# Nanobody design against a Clostridiaceae ribose-5-phosphate isomerase

Target sequence, possibly one domain of the enzyme: MFCERKYENIINILCKAKGVSKKELMNVLEEEECEYLFFLLLKKYNCLDEERLMKDFNLKNVENKSKIAEEKFFVNHQFREGYFEVLNHIKKIG

Starting nanobody: QVQLVESGGGLVQAGDSLRLSCAASGLTSSIKTMGWFRQAPGREREFVASIAVELGFTYGTDSVKGRFAISRDNAKNTMYLQMNSLKPEDTAVYYCAAAESFQTGEDYDYWGQGTQVTVSS

Predicted structure:
């Protein structure tokens, strides 16, 4: 079930962690790896919604890309470590 | 100690479905991944699917994508493999495994005894 408050909170935490505004975050998410990490974080907190992500960030194929991100989590050690690094930031700020 | 016991194997016809279970006991917090492997006669054991125990992220090999689904019931410490649209080439002994790392290779730390799945044409 989508949680609006958690969704906005994750975005604010990511902006703080990356040192960017929400507008600047749109540019960061143009990078595939950053987009994948974002999807996995939203999925963990049950906030992954394709309509909302298209509206807020112009992101497409969210369901497909989130599955690819899950696969990358299993096969790519560097990507997985990056996910845990960001996740730890969210837990500390949260 | 970690113990894994598979069940639910059997003889079915092509196109049928079958659900395998892996009852796990003694799981520790160091277990990050559980997975399913299979081995057909005269072939090397191959990875089928995995699930990140705490996170629930899943991965399945290309040959079974769309037909097999891995899941886990945390309350029962049981992992499942739902196998749909079975083909004769799916005939194999299916193994449940657990690893202290996130991976899709065969470097798993604990293995079950296996359950036979036979798909007739």
């Amino acid at each position: 079930m989508f949680c609006e408050r958690k969704y906005e909170n994750i975005i604010n935490i990511l902006c703080k962690a990356k040192g960017v505004s929400k507008k600047e975050l749109m540019n960061v998410l143009e990078e595939e790896e950053c987009e994948y990490l974002f999807f996995l974080l939203l999925k963990k907190y049950n906030c992954l919604d394709e309509e909302r992500l298209m509206k807020d960030f112009n992101l497409k194929n969210v369901e497909n890309k989130s599955k690819i991100a899950e696969e990358k989590f299993f096969v790519n050690h560097q990507f997985r470590e990056g996910y845990f690094e960001v996740l730890n930031h969210i837990k500390k700020i949260g | 100690q970690v113990q894994l016991v598979e069940s639910g194997g059997g003889l079915v016809q092509a196109g049928d479905s079958l659900r395998l279970s892996c009852a796990a006991s003694g799981l520790t917090s160091s277990i990050k991944t559980m997975g399913w492997f299979r081995q057909a006669p005269g072939r090397e054991r191959e990875f089928v699917a995995s699930i990140a125990v705490e996170l629930g992220f899943t991965y399945g090999t290309d040959s079974v994508k769309g037909r097999f689904a891995i899941s886990r019931d945390n309350a029962k410490n049981t992992m499942y493999l739902q196998m749909n649209s079975l083909k004769p080439e799916d005939t194999a002994v299916y193994y449940c495994a657990a690893a202290e790392s996130f991976q899709t290779g065969e470097d798993y730390d604990y293995w079950g005894q296996g359950t036979q799945v036979t798909v007739s044409s």

The site is a helical surface where the target's aromatic Phe73, Phe74, Tyr83 and Phe84 lie beside acidic Glu70 and Glu71. The nanobody covers it with Ser50, Ala52, Leu55, Phe57 and Tyr59 from CDR2, and Phe102 and Thr104 from CDR3. Its Thr58 makes a backbone hydrogen bond to target Glu70, and its framework Lys65 forms a salt bridge with target Glu71.

All structures and binding effects here are computed rather than measured. Numbering is sequential along each chain and follows no antibody scheme.

## Variant 1

Leucine 55 goes to isoleucine, tyrosine 59 to aspartate and glutamine 103 to threonine. Leu55 rests on target Phe73 and Phe84, Tyr59 on Glu71 and Phe74, and Gln103 grazes Phe74. Predicted binding is reduced, and no reliable pose emerges. Aspartate may be repelled by target Glu71.

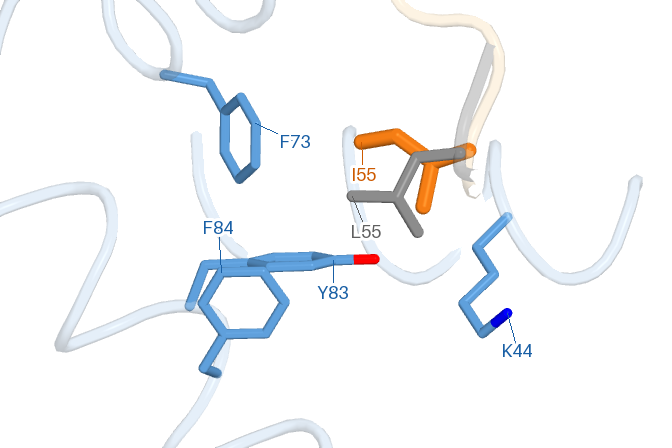
Leucine 55 (gray) to isoleucine (orange), overlaid on the earlier pose, with target Lys44, Phe73, Tyr83 and Phe84 in blue. Dashes in these pictures mark polar contacts in a single prediction; the text follows the consensus of the predictions, so the two can differ.

## Variant 2

CDR2 takes three swaps: leucine 55 to valine, phenylalanine 57 to tyrosine and tyrosine 59 to arginine. The originals together reach all four target rings. The combination is predicted to be very damaging. Its placement is uncertain, but valine and arginine plausibly cover those rings less well.

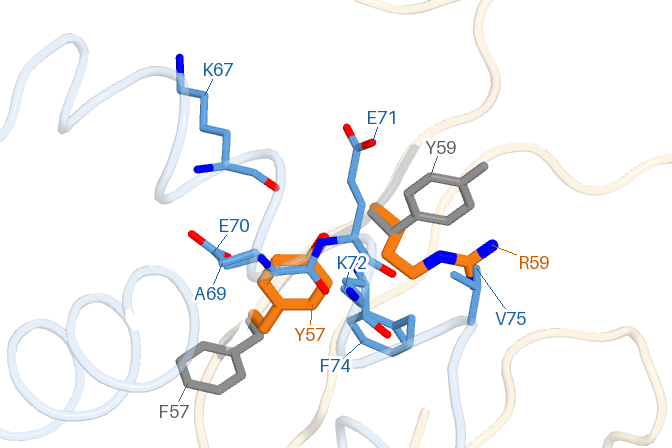
Phenylalanine 57 to tyrosine and tyrosine 59 to arginine, overlaid on the earlier pose near target Glu70, Glu71 and Phe74.

## Variant 3

Phenylalanine 57 changes to leucine, tyrosine 59 to asparagine and phenylalanine 102 to threonine. Both phenylalanines meet target Phe73, while the tyrosine meets Phe74. The variant underperforms badly in silico and has no dependable pose. Removing three rings probably strips away much of the hydrophobic contact.

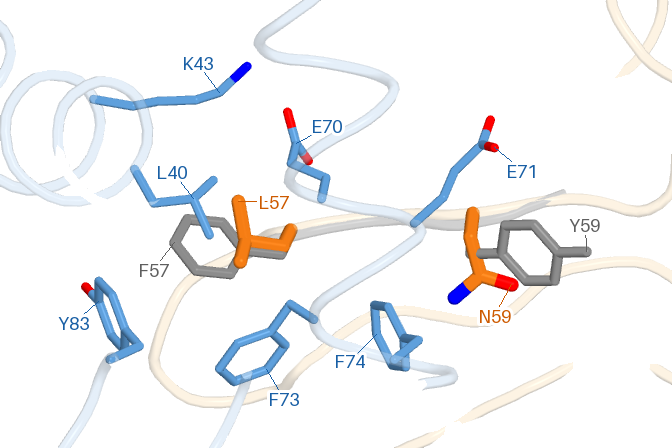
Phenylalanine 57 to leucine and tyrosine 59 to asparagine, overlaid on the earlier pose near target Phe73, Phe74 and Tyr83.

## Variant 4

The swaps are alanine 52 to arginine, tyrosine 59 to glutamine and phenylalanine 102 to tyrosine. The first two positions sit against target Phe74, the third against Phe73, Arg80 and Phe84. Predicted binding is sharply reduced, leaving the contacts unresolved. Arginine may be too large for alanine's space.

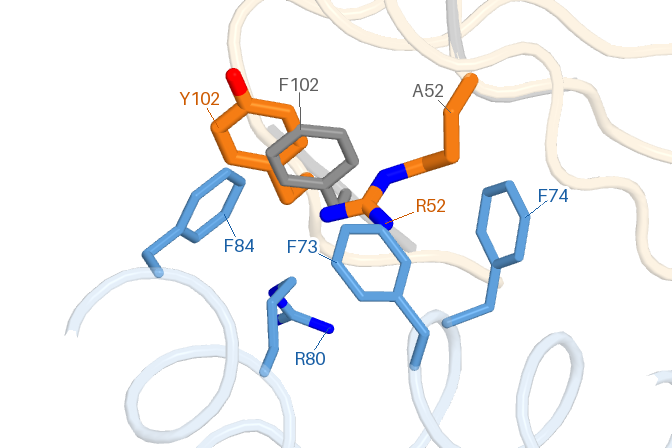
Phenylalanine 102 to tyrosine and alanine 52 to arginine, overlaid on the earlier pose near target Phe73, Phe74, Arg80 and Phe84.

## Variant 5

Phenylalanine 102, nestled against target Phe73, Arg80 and Phe84, goes to leucine. This is predicted to be harmful. Leucine keeps the same partners, and nanobody Tyr59 gains target Val75. A flat ring probably fits the two phenylalanines and arginine's planar end better than a smaller aliphatic group.

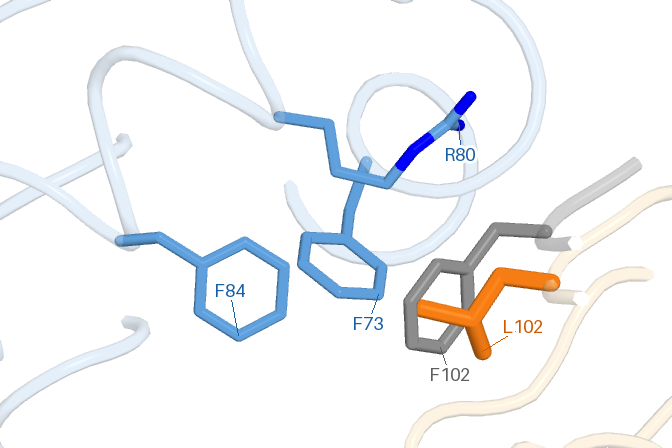
Phenylalanine 102 to leucine, with target Phe73, Arg80 and Phe84.

## Variant 6

In CDR3, glutamine 103, which only brushes target Phe74, changes to serine. Predicted binding is improved, making this the best design so far. Serine's contact is just as faint, but nanobody Leu55 now reaches target Tyr83. A smaller side chain may let the loops settle more closely.

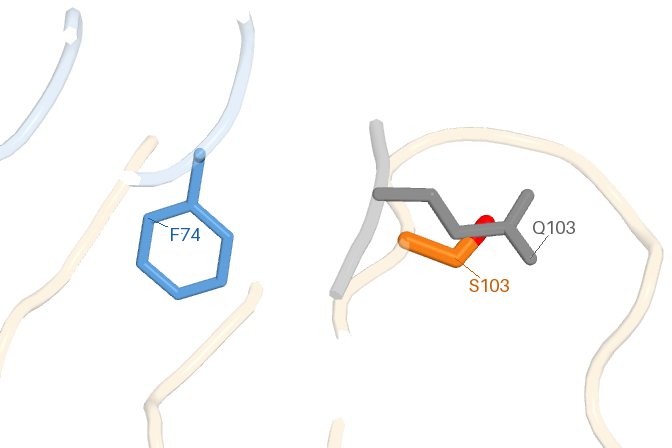
Glutamine 103 to serine, with target Phe74.

## Variant 7

Leucine 55 goes to glutamate, phenylalanine 57 to tryptophan and glutamate 106 to aspartate. Leu55 touches target Lys44, Phe73, Tyr83 and Phe84, Phe57 touches target Leu40, Glu70, Phe73 and Tyr83, and Glu106 has no lasting partner. The set is predicted to be advantageous and is carried forward.

Tryptophan keeps the old ring's partners and adds target Lys43, while the new glutamate only skims Phe73 and Phe84. Nanobody Ala52 gains packing against target Phe74, and nanobody Thr58 a backbone hydrogen bond to target Lys67. The broader ring could help, as could negative charge near the target's lysines.

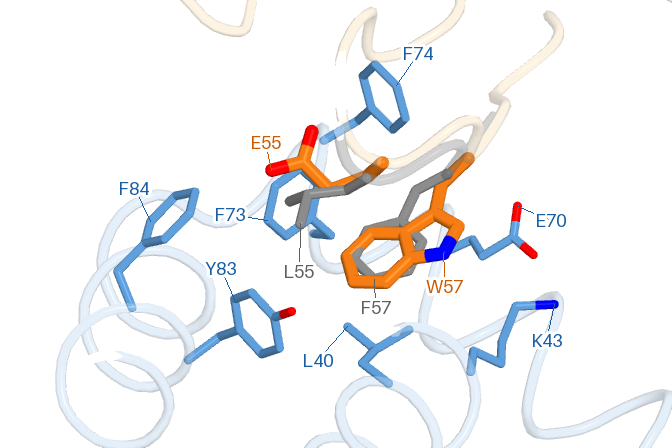
Phenylalanine 57 to tryptophan and leucine 55 to glutamate, with target Leu40, Lys43, Phe73, Tyr83 and Phe84.

## Variant 8

Serine 50 changes to aspartate, tyrosine 59 to leucine and phenylalanine 102 to isoleucine. The first two lie on target Phe74, the last on Phe73, Arg80 and Phe84. Predicted binding falls steeply, with no trustworthy pose. Losing two rings and placing a charge against a hydrophobic surface are both plausible costs.

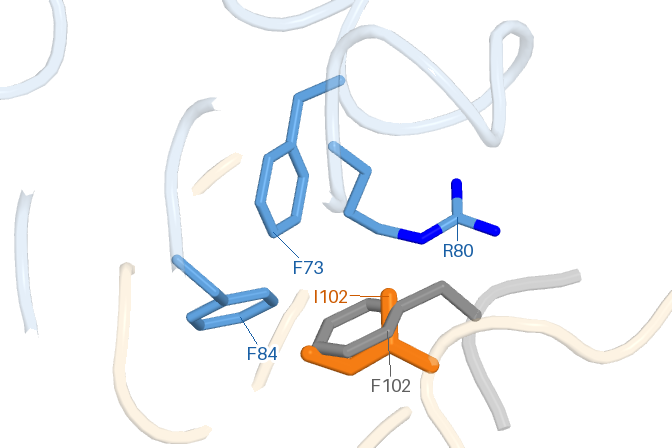
Phenylalanine 102 to isoleucine, overlaid on the earlier pose near target Phe73, Arg80 and Phe84.

## Variant 9

CDR3 receives glutamate 100 to arginine, threonine 104 to proline and aspartate 107 to lysine. Only the threonine has a steady partner, target Phe74. The variant outperforms the best design so far in silico, and all three swaps stay.

Proline covers target Phe74 and Val75, and may also stiffen the loop. The two new basic residues make no persistent contact, but could act through overall charge, so proline cannot take sole credit.

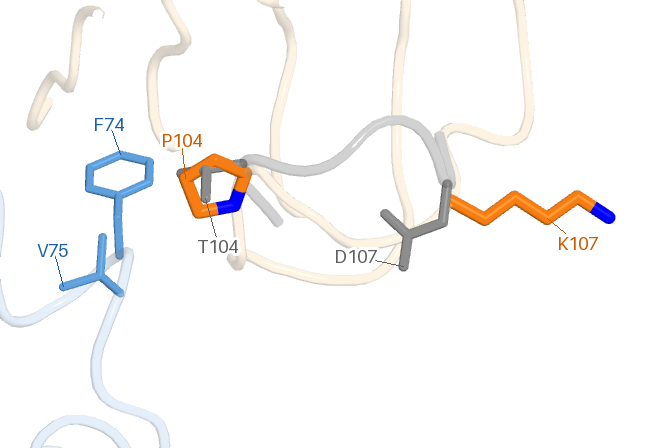
Threonine 104 to proline and aspartate 107 to lysine, with target Phe74 and Val75.

## Variant 10

Tryptophan 57, lying across target Leu40, Lys43, Glu70, Phe73 and Tyr83, returns to phenylalanine. Predicted binding is essentially unchanged, and tryptophan is retained. Phenylalanine trades target Lys43 for Phe74. Nanobody Glu55 settles onto target Phe73 and Phe84, while nanobody Glu54 loses its salt bridge to target Lys44. These shifts may cancel out.

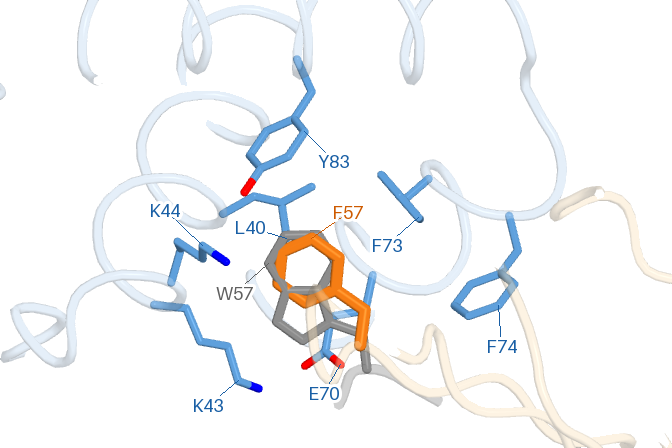
Tryptophan 57 to phenylalanine, with target Lys43, Lys44, Phe73, Phe74 and Tyr83.

## Variant 11

Glutamate 55 goes to glycine, tyrosine 59 to threonine and serine 103 to leucine. The tyrosine spans target Glu71, Phe74 and Val75, whereas the others touch only lightly. The result is predicted to be very harmful. No clear pose is found, though threonine is probably too short to replace the ring.

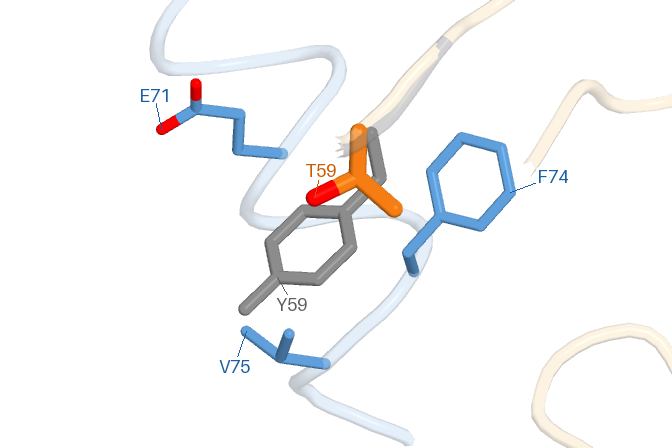
Tyrosine 59 to threonine, overlaid on the earlier pose near target Glu71, Phe74 and Val75.

## Variant 12

This variant combines tryptophan 57 to phenylalanine, phenylalanine 102 to leucine and proline 104 to isoleucine. Both aromatics contact target Phe73, and the proline meets Phe74 and Val75. The combination underperforms in silico. All three positions keep their partners, but nanobody Tyr59 loses target Val75. Leucine is a likely contributor, given variant 5.

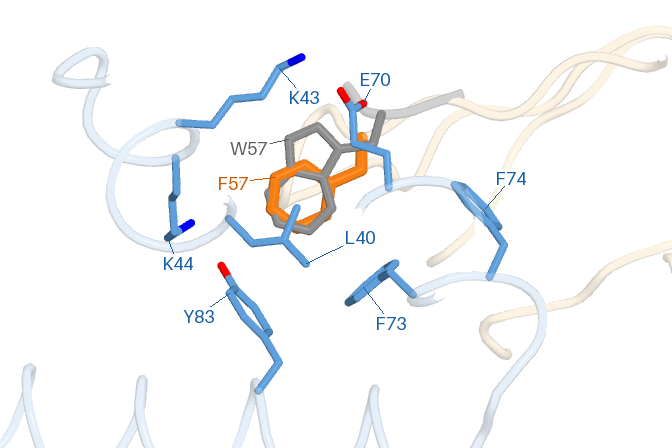
Tryptophan 57 to phenylalanine, with target Leu40, Lys43, Glu70, Phe73 and Tyr83.

## Variant 13

Phenylalanine 102, against target Phe73, Arg80 and Phe84, changes to isoleucine. Predicted binding is greatly reduced. Isoleucine merely grazes target His77 and Glu81, and nanobody Pro104 loses target Phe74 and Val75. Branching next to the backbone may displace CDR3, which would explain a larger cost than leucine's.

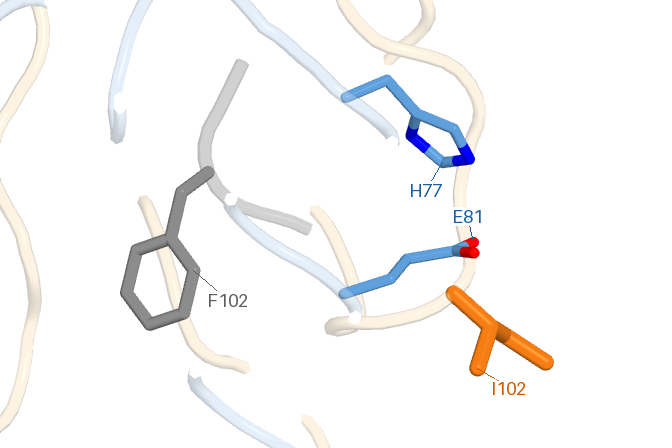
Phenylalanine 102 to isoleucine, with the old nanobody overlaid on the new pose near target His77 and Glu81.

## Variant 14

Tyrosine 59, covering target Glu71, Phe74 and Val75, goes to histidine. The swap is predicted to be damaging. Of those partners only Phe74 remains, suggesting that the smaller, more polar ring cannot span the patch.

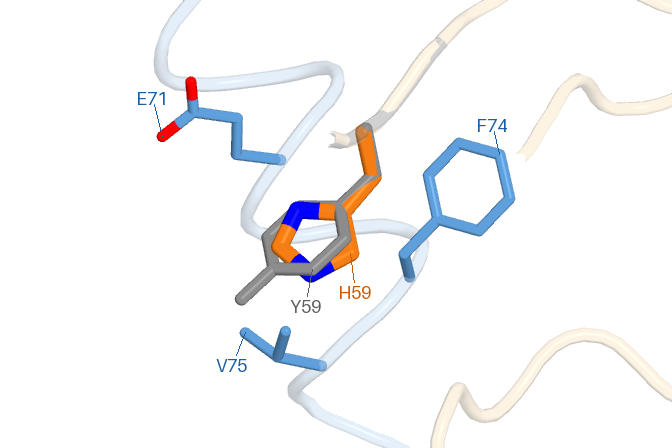
Tyrosine 59 to histidine, with target Glu71, Phe74 and Val75.

## Variant 15

In CDR2, isoleucine 51 changes to proline, tryptophan 57 to aspartate and threonine 58 to valine. The originals respectively brush target Phe74, cover the patch around Phe73 and hydrogen-bond to Glu70. Predicted binding drops heavily, and the pose is undetermined. Proline may distort the backbone, while aspartate replaces a large ring with negative charge beside target Glu70.

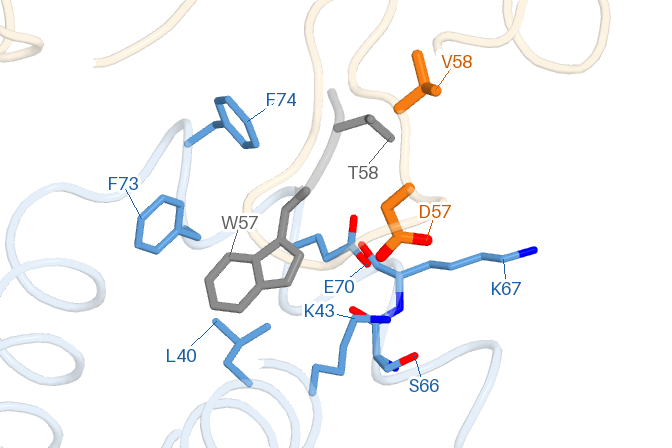
Tryptophan 57 to aspartate and threonine 58 to valine, overlaid on the earlier pose near target Lys43, Lys67, Glu70 and Phe73.

## Variant 16

Serine 50 goes to valine, threonine 58 to valine and serine 103 to tryptophan. Both serines skim target Phe74, and the threonine's backbone bonds to Glu70. The variant underperforms by a wide margin in silico.

The hydrogen bond survives and nanobody Val50 presses on target Phe74, but the tryptophan finds no stable partner and nanobody Pro104 loses target Val75. Added bulk may push CDR3 out of position.

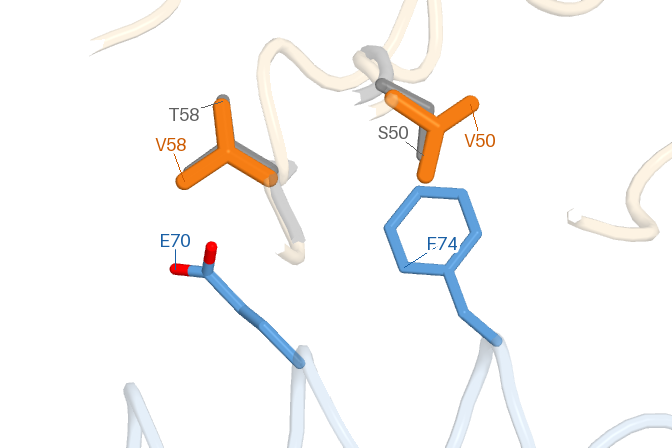
Threonine 58 to valine and serine 50 to valine, with target Glu70 and Phe74.

## Variant 17

The swaps are tyrosine 59 to isoleucine, phenylalanine 102 to methionine and serine 103 to phenylalanine. The tyrosine sits by target Phe74, the phenylalanine by Arg80, and the serine lightly touches both partners. Together the swaps are predicted to be highly damaging, with no convincing pose. A ring at 103 apparently cannot replace the two removed.

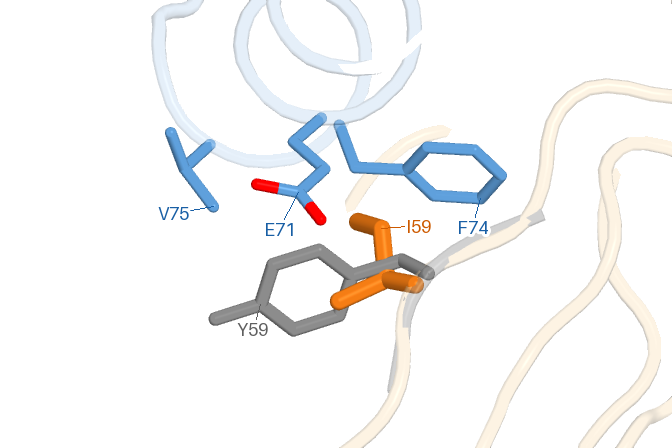
Tyrosine 59 to isoleucine, overlaid on the earlier pose near target Glu71, Phe74 and Val75.

## Variant 18

In CDR1, threonine 33, at the fringe of target Phe74, changes to asparagine. Predicted binding is reduced. Asparagine makes the same marginal contact, so the contacts do not explain the loss.

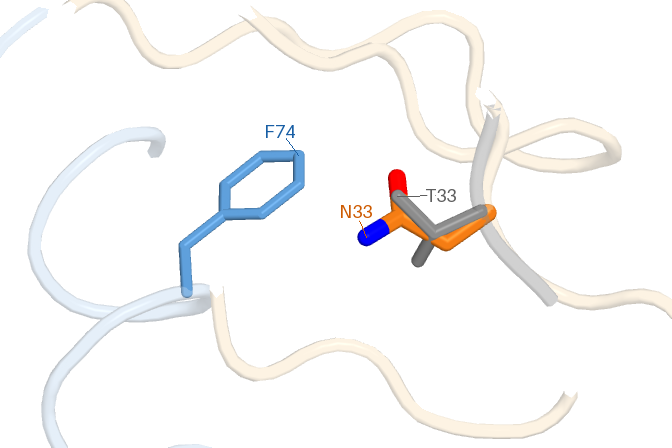
Threonine 33 to asparagine, with target Phe74.

## Variant 19

Tyrosine 59, resting on target Glu71, Phe74 and Val75, goes to asparagine. This is predicted to be severely harmful. Asparagine holds only target Phe74, and nanobody Pro104 loses both its partners. The ring may help seat CDR3, a role that histidine seems to fill better than asparagine.

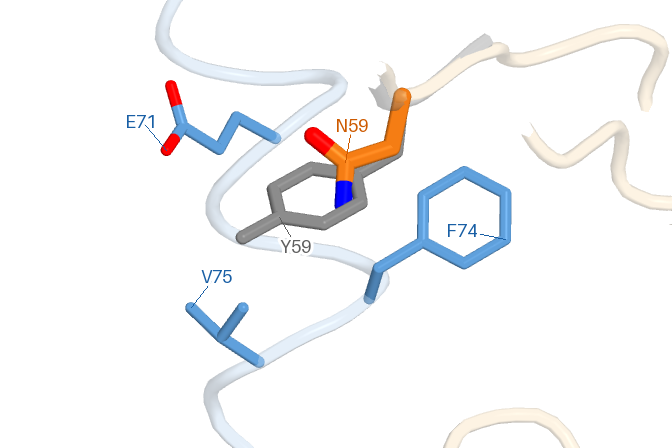
Tyrosine 59 to asparagine, with target Glu71, Phe74 and Val75.

## Final design

Variant 9 is the best overall and far outperforms the start in silico. It carries Glu55, Trp57, Arg100, Ser103, Pro104, Asp106 and Lys107, and its interface is modelled with confidence.

Final sequence: QVQLVESGGGLVQAGDSLRLSCAASGLTSSIKTMGWFRQAPGREREFVASIAVEEGWTYGTDSVKGRFAISRDNAKNTMYLQMNSLKPEDTAVYYCAAARSFSPGDKYDYWGQGTQVTVSS

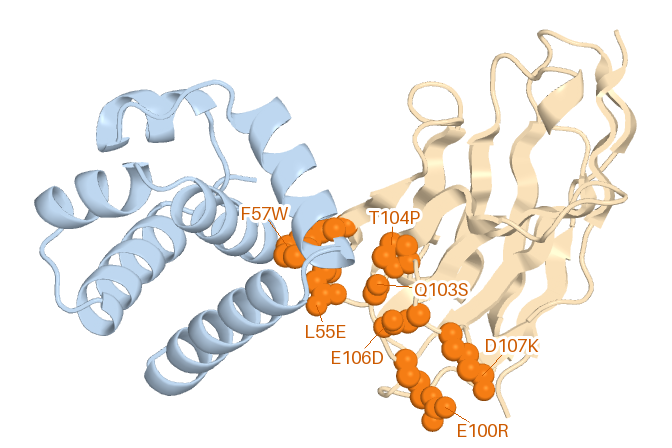
The whole final complex, with the target pale blue, the nanobody pale orange and side chains that differ from the start as orange spheres.

## What the target wants from a binder

The predictions favor three aromatic side chains on the nanobody. Tyrosine at 59 spans target Glu71, Phe74 and Val75, and phenylalanine at 102 fits target Phe73, Arg80 and Phe84. At 57, tryptophan and phenylalanine serve about equally against target Leu40, Glu70, Phe73 and Tyr83.

Around these, the favored design keeps compact Ala52 and Pro104 on target Phe74 and a small serine at 103. Polar links complete the interface, with salt bridges from nanobody Glu54 to target Lys44 and nanobody Lys65 to target Glu71, and a backbone hydrogen bond from nanobody Thr58 to target Glu70.

The clearest swaps to avoid in the predictions are smaller polar residues at 59, aliphatic residues at 102 and asparagine at 33. Charge at 50, 52 or 57 and bulky hydrophobic residues at 103 also look unfavorable, though that evidence comes only from combined swaps.